# Design review: a minibinder against a bacterial GIY-YIG domain-containing protein

The target is a GIY-YIG domain-containing protein from bacteria.

Target sequence: MFCRDLFVKTYYVYILASKPNGTLYIGVTSDLIRRVYEHKTGAVPGFTKQYGVHRLVYYEMTSDVHTAIEREKQLKKWNRAWKIDLIERTNLDWRDLSDDLSGSPLSRG

Starting binder sequence: MLEELKKKVFSLSKQEQKEFYEEAYQKLLKSGKYALPDLDINNLSDEEFKYIIDKAVEQYYEFLENQ

Structure prediction before any mutation:
Amino acid sequence: MFCRDLFVKTYYVYILASKPNGTLYIGVTSDLIRRVYEHKTGAVPGFTKQYGVHRLVYYEMTSDVHTAIEREKQLKKWNRAWKIDLIERTNLDWRDLSDDLSGSPLSRG
Amino acid sequence: MLEELKKKVFSLSKQEQKEFYEEAYQKLLKSGKYALPDLDINNLSDEEFKYIIDKAVEQYYEFLENQ
């Protein structure tokens, strides 16, 4: 085990969408792959399950939990147009970014 | 009173504070309106843990006021 791996804490602020320009959900997690999978399989009760909000359209990373929490609060306060602008700056086509995350290097087909 | 709830929660043991977090997390998740961060609270520093509990108490207090 490398000491460097023990110091790398990553927190994700992410946005899910039901479809391009659809219903949006903002969350924070320390394990983006697992959390998105939970949303997609309906293991997370509530809003995203009820409205089918499963497509990962945006995420940011930070090593600081304070920053992640404050960023989530900031994004939740933004109007819809600002959230859409944020998504489209890096993901104009609203691709499901989870496809980029889920591959094991050894098992990509 | 938010500060009274904070004093009560922070007077608990660390294990009891984790149990509070998990209970608050589930209640807020079921509400569909509020959400706590999905974090591995067992891998936080003491400072990070205290911060996360503080934010959980605030969110839970807001949830209770809006019932």

Every structure and binding outcome here comes from computation rather than measurement.

## Helix 3 and the loop leading into it

Trial 1. If Y51→N is applied to the starting binder, predicted binding falls sharply. Y51, on binder helix 3, lies against target H66 and I69 and hydrogen bonds to target E70. With asparagine, the binder has no reliable placement on the target. The short amide probably can neither cover the same surface nor reach the glutamate. The starting design remains the incumbent.

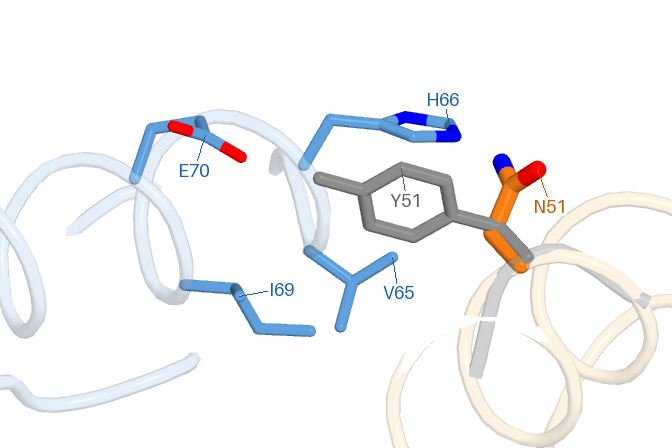
Y51→N overlaid on the earlier pose near target V65, H66, I69 and E70, with the old side chain gray, the new one orange and target residues blue. Dashes in these pictures mark polar contacts in a single prediction; the description keeps to bonds found in a majority of the models.

Trial 2. The binder bearing A35→S is predicted to hold the target better than the incumbent. Alanine at this loop position only grazes target Y25 and K76, whereas serine hydrogen bonds to that lysine. The hydroxyl seems to give the charged amine a partner while adding very little bulk. S35 is carried forward.

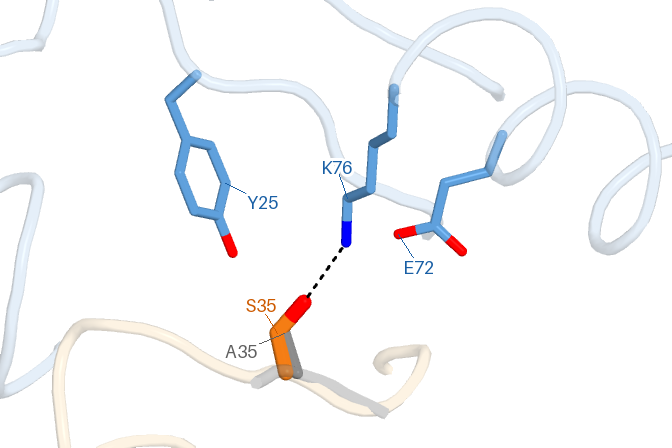
A35→S with target Y25, E72 and K76.

Trial 3. With S45→T, the binder is expected to bind about as before. Both residues make only glancing contact with target K9 from the end of the binder's loop. Threonine keeps the hydroxyl, and its extra methyl group apparently finds nothing to engage. The incumbent keeps S45.

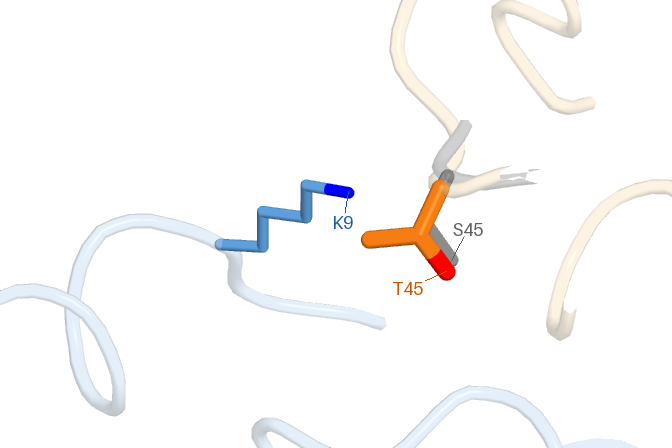
S45→T beside target K9.

## Helix 2 and the central loop

Trial 4. L29→I is computed to be unfavorable for binding. From binder helix 2, leucine rests on V44 and P45 in a target loop, while isoleucine retains only the proline contact. The two side chains are equal in size and similarly nonpolar, so shape is the likely cause: leucine branches farther from the backbone, which may let it span both partners. L29 stays.

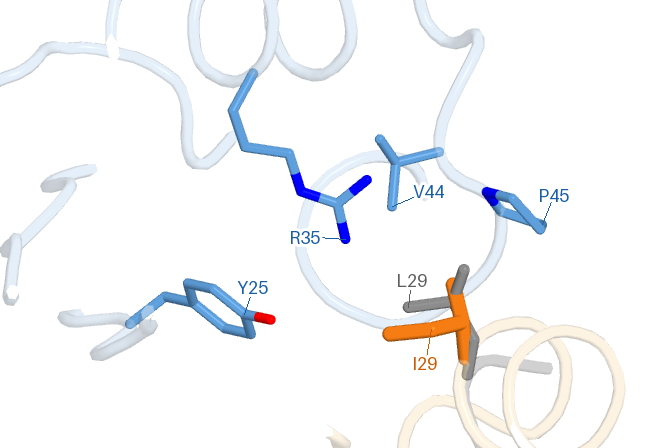
L29→I with target Y25, R35, V44 and P45.

Trial 5. The predicted consequence of L39→R for complex formation is a large loss. In the binder's loop, L39 sits against target Y11 and V65, and the arginine variant cannot be positioned with confidence. An aromatic ring and a valine make a largely nonpolar site, where burying a long, charged side chain is probably costly.

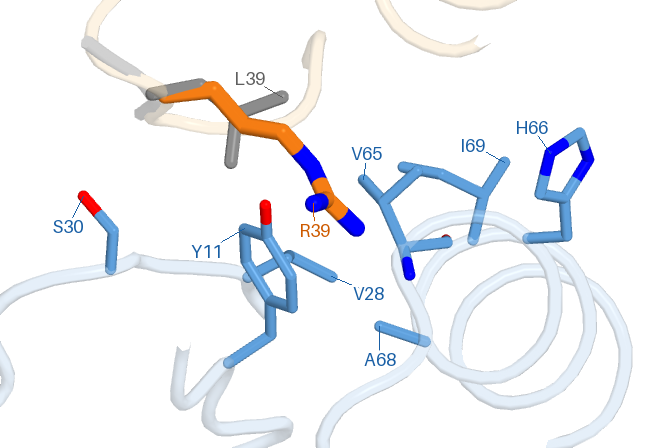
L39→R overlaid on the earlier pose, with target residues including Y11, V28, V65 and I69.

Trial 6. According to the model, L44→V likely diminishes binding. Leucine and valine at this binder loop position both just brush target K9 and Y11, so the contacts do not explain the decline. The incumbent keeps L44.

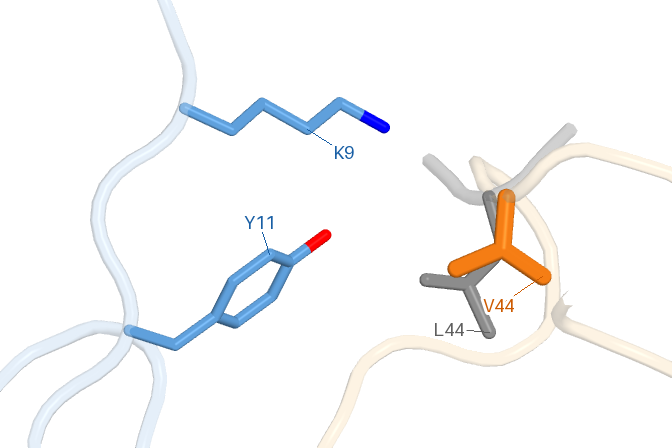
L44→V near target K9 and Y11.

Trial 7. If D38→V is made, modelled binding drops steeply. The backbone of binder loop residue D38 hydrogen bonds to the backbone of target V28 and S30. The aspartate also hydrogen bonds to target T29, lies against target T29 and R35, and forms a salt bridge with target R34. Valine yields no trustworthy complex. It has no charge or polar side-chain group to offer, and their absence plausibly unsettles the backbone pairing too.

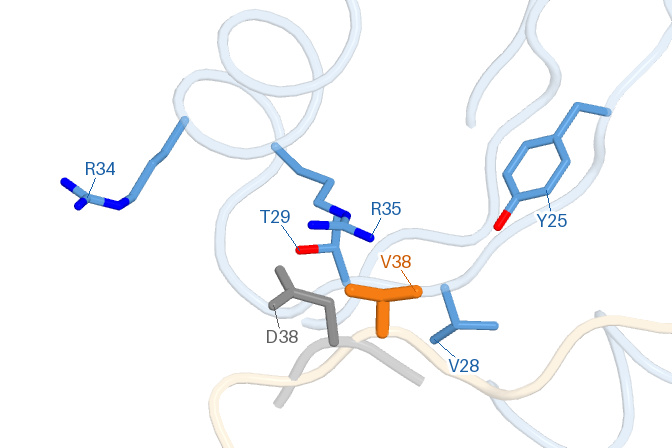
D38→V with target Y25, V28, T29, R34 and R35.

Trial 8. The binder carrying Q26→I sticks to the target better than the incumbent in the prediction. Neither residue at this helix 2 position keeps up a contact with the target, so the interface gives no direct explanation. Isoleucine might improve packing within the binder, but that is conjecture. I26 joins S35 in the incumbent.

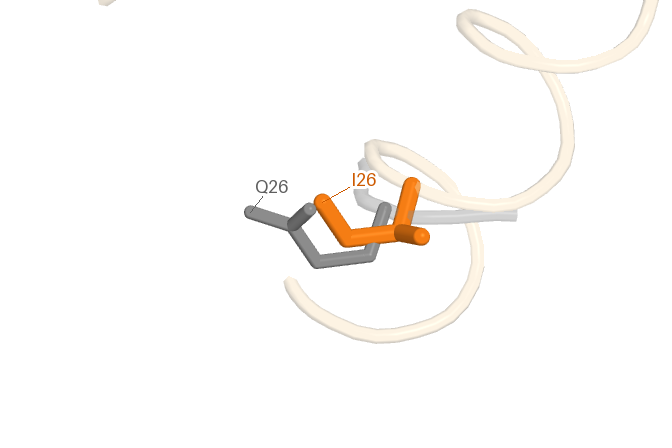
Q26→I, with no target residue close enough to be drawn.

## Helix contacts with target H66 and P45

Trial 9. With Y51→E, the binder is expected to bind far less avidly. The change removes the ring that covers target H66 and I69 and the hydroxyl that bonds to target E70, and no dependable bound arrangement emerges. Glutamate may repel that acidic partner. Since neutral asparagine also fares badly, however, losing tyrosine's surface and reach is the simpler shared explanation.

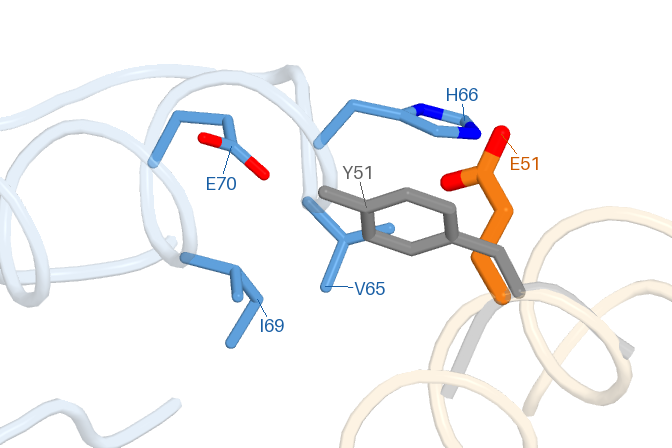
Y51→E overlaid on the earlier pose beside target V65, H66, I69 and E70.

Trial 10. L29→F is strongly unfavorable for predicted binding. Phenylalanine still meets target V44 and P45, as leucine does, but the neighboring binder residue K30 loses its contact with target P45. The larger ring may shift how helix 2 sits against this loop. Taken with the isoleucine result, this suggests that the site needs a particular shape as well as a nonpolar side chain.

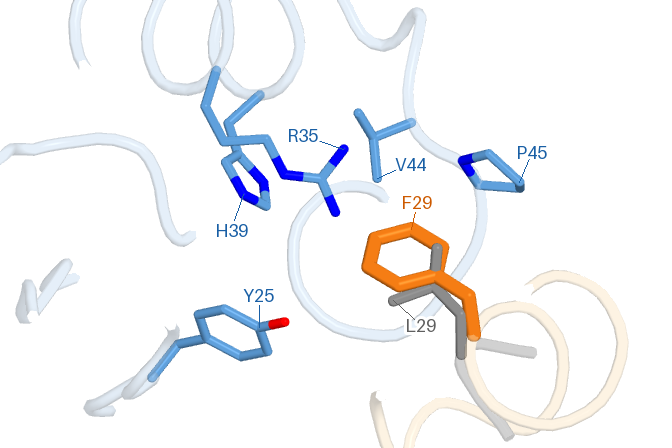
L29→F with target Y25, R35, H39, V44 and P45.

## The loop along target K9, R34 and K76

Trial 11. For complex formation, N43→W means a predicted loss. Binder N43 is linked to target K9 by a backbone hydrogen bond, which persists with tryptophan. No broken contact accounts for the result. The indole gains no steady partner, and it may suit the loop's conformation less well than a small polar amide.

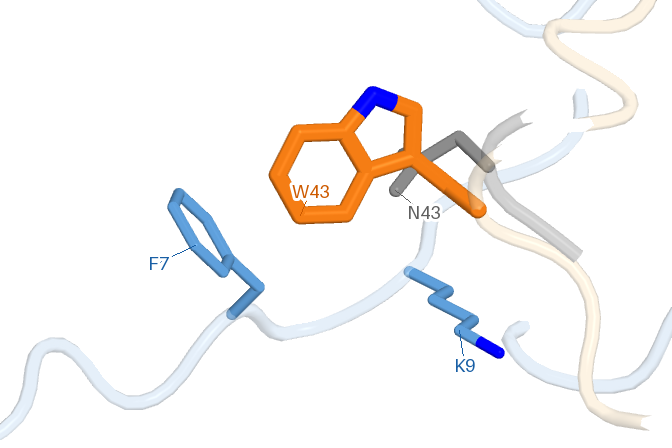
N43→W near target F7 and K9.

Trial 12. The model indicates that D38→L likely weakens binding a great deal. In the incumbent, D38 forms salt bridges with target R34 and R35, alongside its hydrogen bonds to target V28, T29 and S30. With leucine, the binder's position becomes uncertain. Leucine branches at the same carbon as aspartate, so a roughly similar outline appears insufficient without the carboxylate.

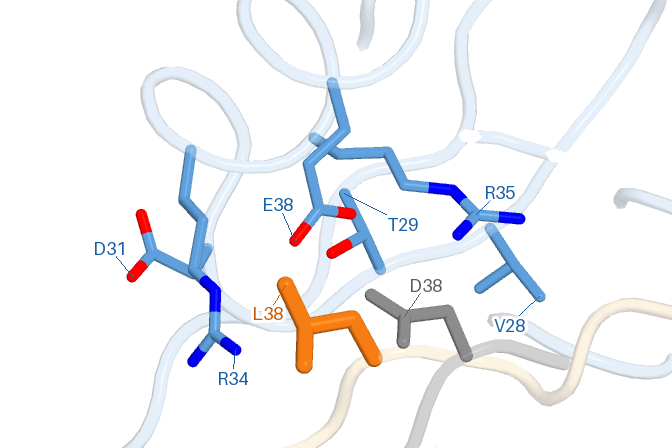
D38→L among target residues including V28, T29, R34 and R35.

Trial 13. If the binder takes D38→K, computed binding goes down by a wide margin. Aspartate's salt bridges and hydrogen bonds give way to a complex that cannot be modelled reliably. Lysine would bring a positive charge toward target R34 and R35, probably adding repulsion to the loss of the acid that valine and leucine also incur.

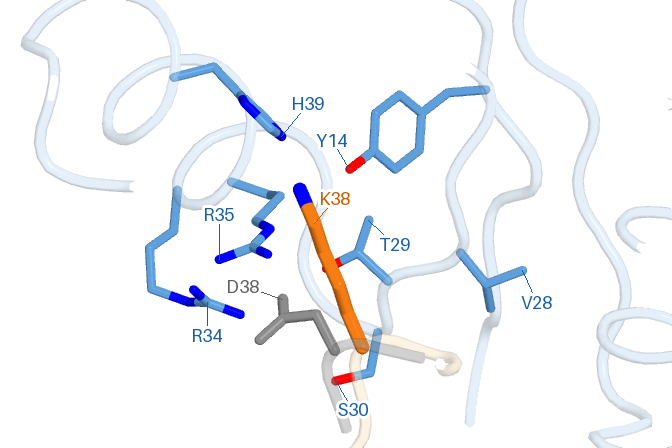
D38→K overlaid on the earlier pose, with target residues including T29, S30, R34 and R35.

Trial 14. The binder bearing N43→Y is predicted to hold the target less well than the incumbent. Tyrosine preserves the backbone hydrogen bond to target K9 and also leans against that lysine, so an added contact does not guarantee a better design. Both aromatic replacements fall short, perhaps because asparagine more readily adopts the backbone angles this loop requires. N43 stays.

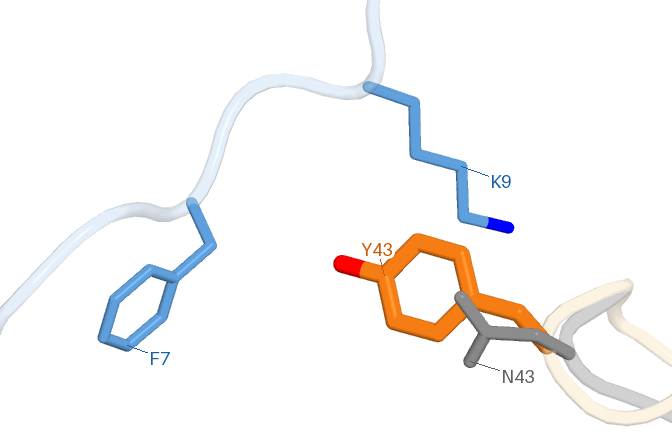
N43→Y near target F7 and K9.

Trial 15. With S35→W, the modelled binder grips the target much more weakly. Serine's hydrogen bond to target K76 is replaced by packing of the indole against the same lysine. Among alanine, serine and tryptophan, the small polar residue ranks highest. This suggests that the hydrogen bond is useful and that the loop accommodates bulk poorly here.

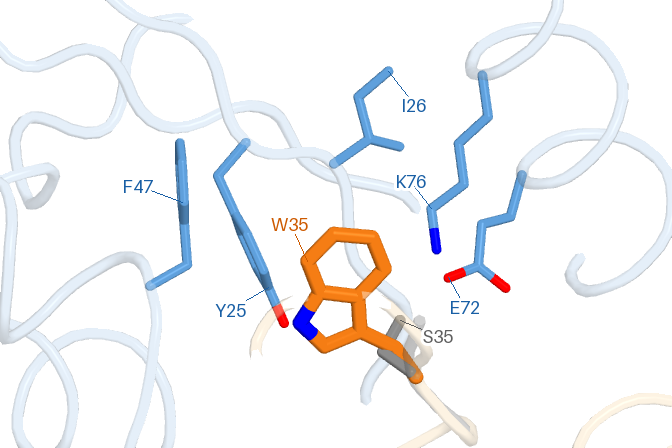
S35→W with target Y25, I26, F47, E72 and K76.

Trial 16. D38→Q is computed to be highly unfavorable for binding. Glutamine can form hydrogen bonds, but it is longer than aspartate and lacks the charge that pairs with target R34 and R35. Again the binder finds no convincing position. Nonpolar, basic and neutral polar replacements all fare far worse, which points to the short acidic side chain as the feature this site favors.

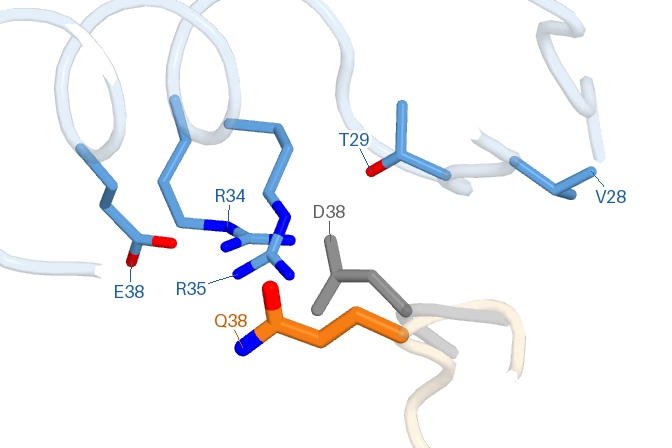
D38→Q overlaid on the earlier pose near target V28, T29, R34, R35 and E38.

Trial 17. The expected effect of P37→V on complex formation is a heavy loss. Binder P37 nestles against V28 on a target strand and I69 on a target helix, while the valine variant has no well-defined binding mode. Valine is nonpolar and of similar size, so the ring itself probably matters. It restricts the backbone and may hold the adjacent binder D38 in place.

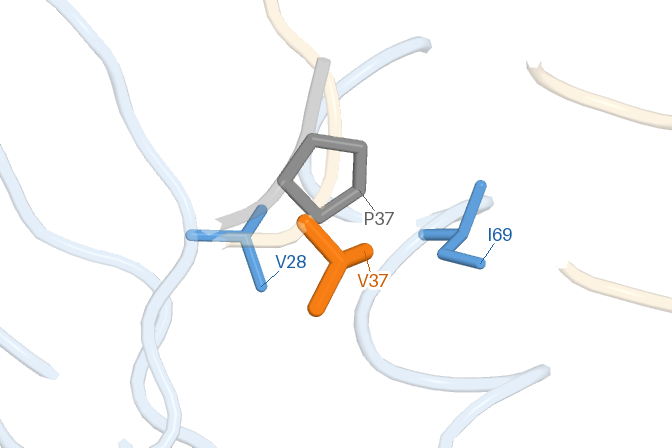
P37→V with target V28 and I69.

## Helix 3 against target V65

Trial 18. From what the model says, I52→V likely enhances binding substantially. Isoleucine on binder helix 3 touches target V65 and I69, and valine, one carbon smaller, keeps only the V65 contact. The contacts alone do not explain the gain. One possibility is that less bulk lets the helix settle more comfortably against the target. V52 is carried forward with I26 and S35.

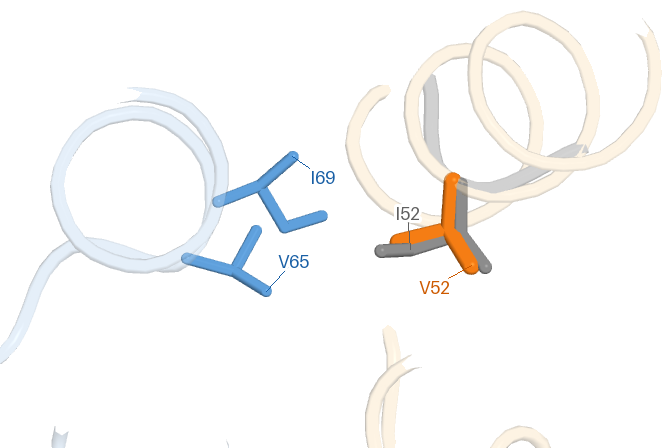
I52→V with target V65 and I69.

Trial 19. If E48→V is introduced, predicted binding declines severely. E48, on binder helix 3, forms a salt bridge with target K9 and rests on target V65. Valine keeps the latter contact and adds target H66, but gives up the salt bridge. Other links disappear too: binder D38's salt bridge with target R35, binder N43's backbone hydrogen bond to target K9, and binder E47's hydrogen bond to target H66. The glutamate thus appears to help align both loop and helix, and it stays.

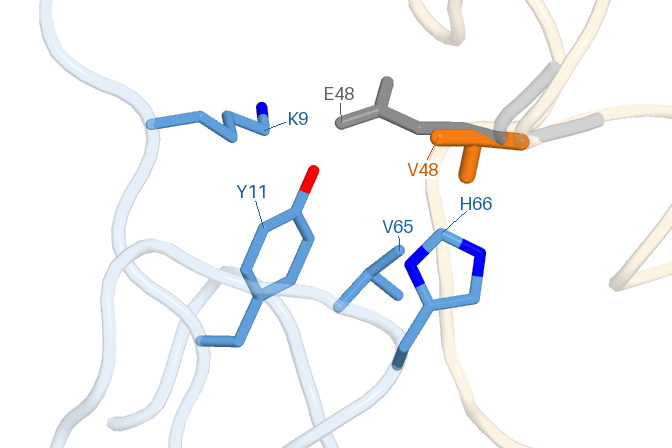
E48→V with target K9, Y11, V65 and H66.

## The whole interface

The best design is the incumbent from trial 18, which carries Q26→I, A35→S and I52→V. Its predicted binding is far better than that of the starting design, and its interface is modelled with confidence.

Final binder sequence: MLEELKKKVFSLSKQEQKEFYEEAYIKLLKSGKYSLPDLDINNLSDEEFKYVIDKAVEQYYEFLENQ

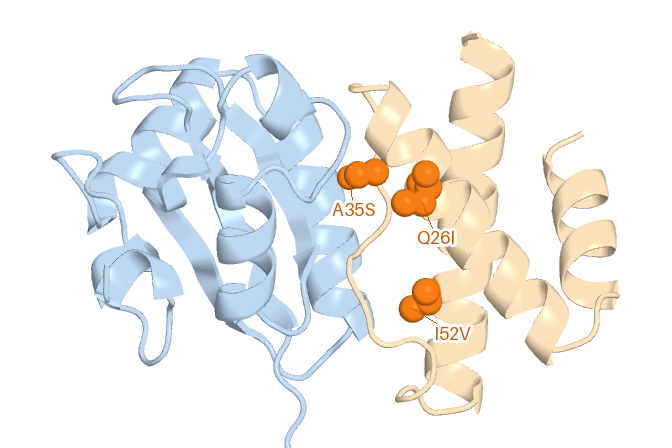
The final complex, with the target pale blue, the binder pale orange and the side chains from Q26→I, A35→S and I52→V as orange spheres.

The predictions favor an interface built around binder loop residues 37 to 39: a rigid proline against target V28 and I69, an aspartate that pairs with the target's backbone and its R34 and R35, and a nonpolar leucine on target Y11 and V65. Every replacement tried in this stretch leaves the complex uncertain. Nearby, they favor a small hydrogen-bonding serine at binder position 35, facing target K76, along with asparagine at binder position 43 and leucine at 44. Binder position 45 accepts serine or threonine.

On binder helix 3, the preferred residues are an acidic E48 for target K9, an aromatic Y51 that spans target H66 and I69 and reaches target E70, and a compact V52 on target V65. On binder helix 2, L29 fits target V44 and P45 better than either alternative tried, and I26 helps without a steady contact. The final model also places binder Y25 at target R35, binder K30 at target P45, binder E47 at target H66 and binder K55 at target I69, though no trial changes those positions.

The predictions argue against removing the binder's acids at 38 and 48, replacing its rings at 37 and 51, putting arginine at 39, or adding aromatic bulk at 29, 35 or 43. They favor matched charges and closely fitting side chains over extra contact surface.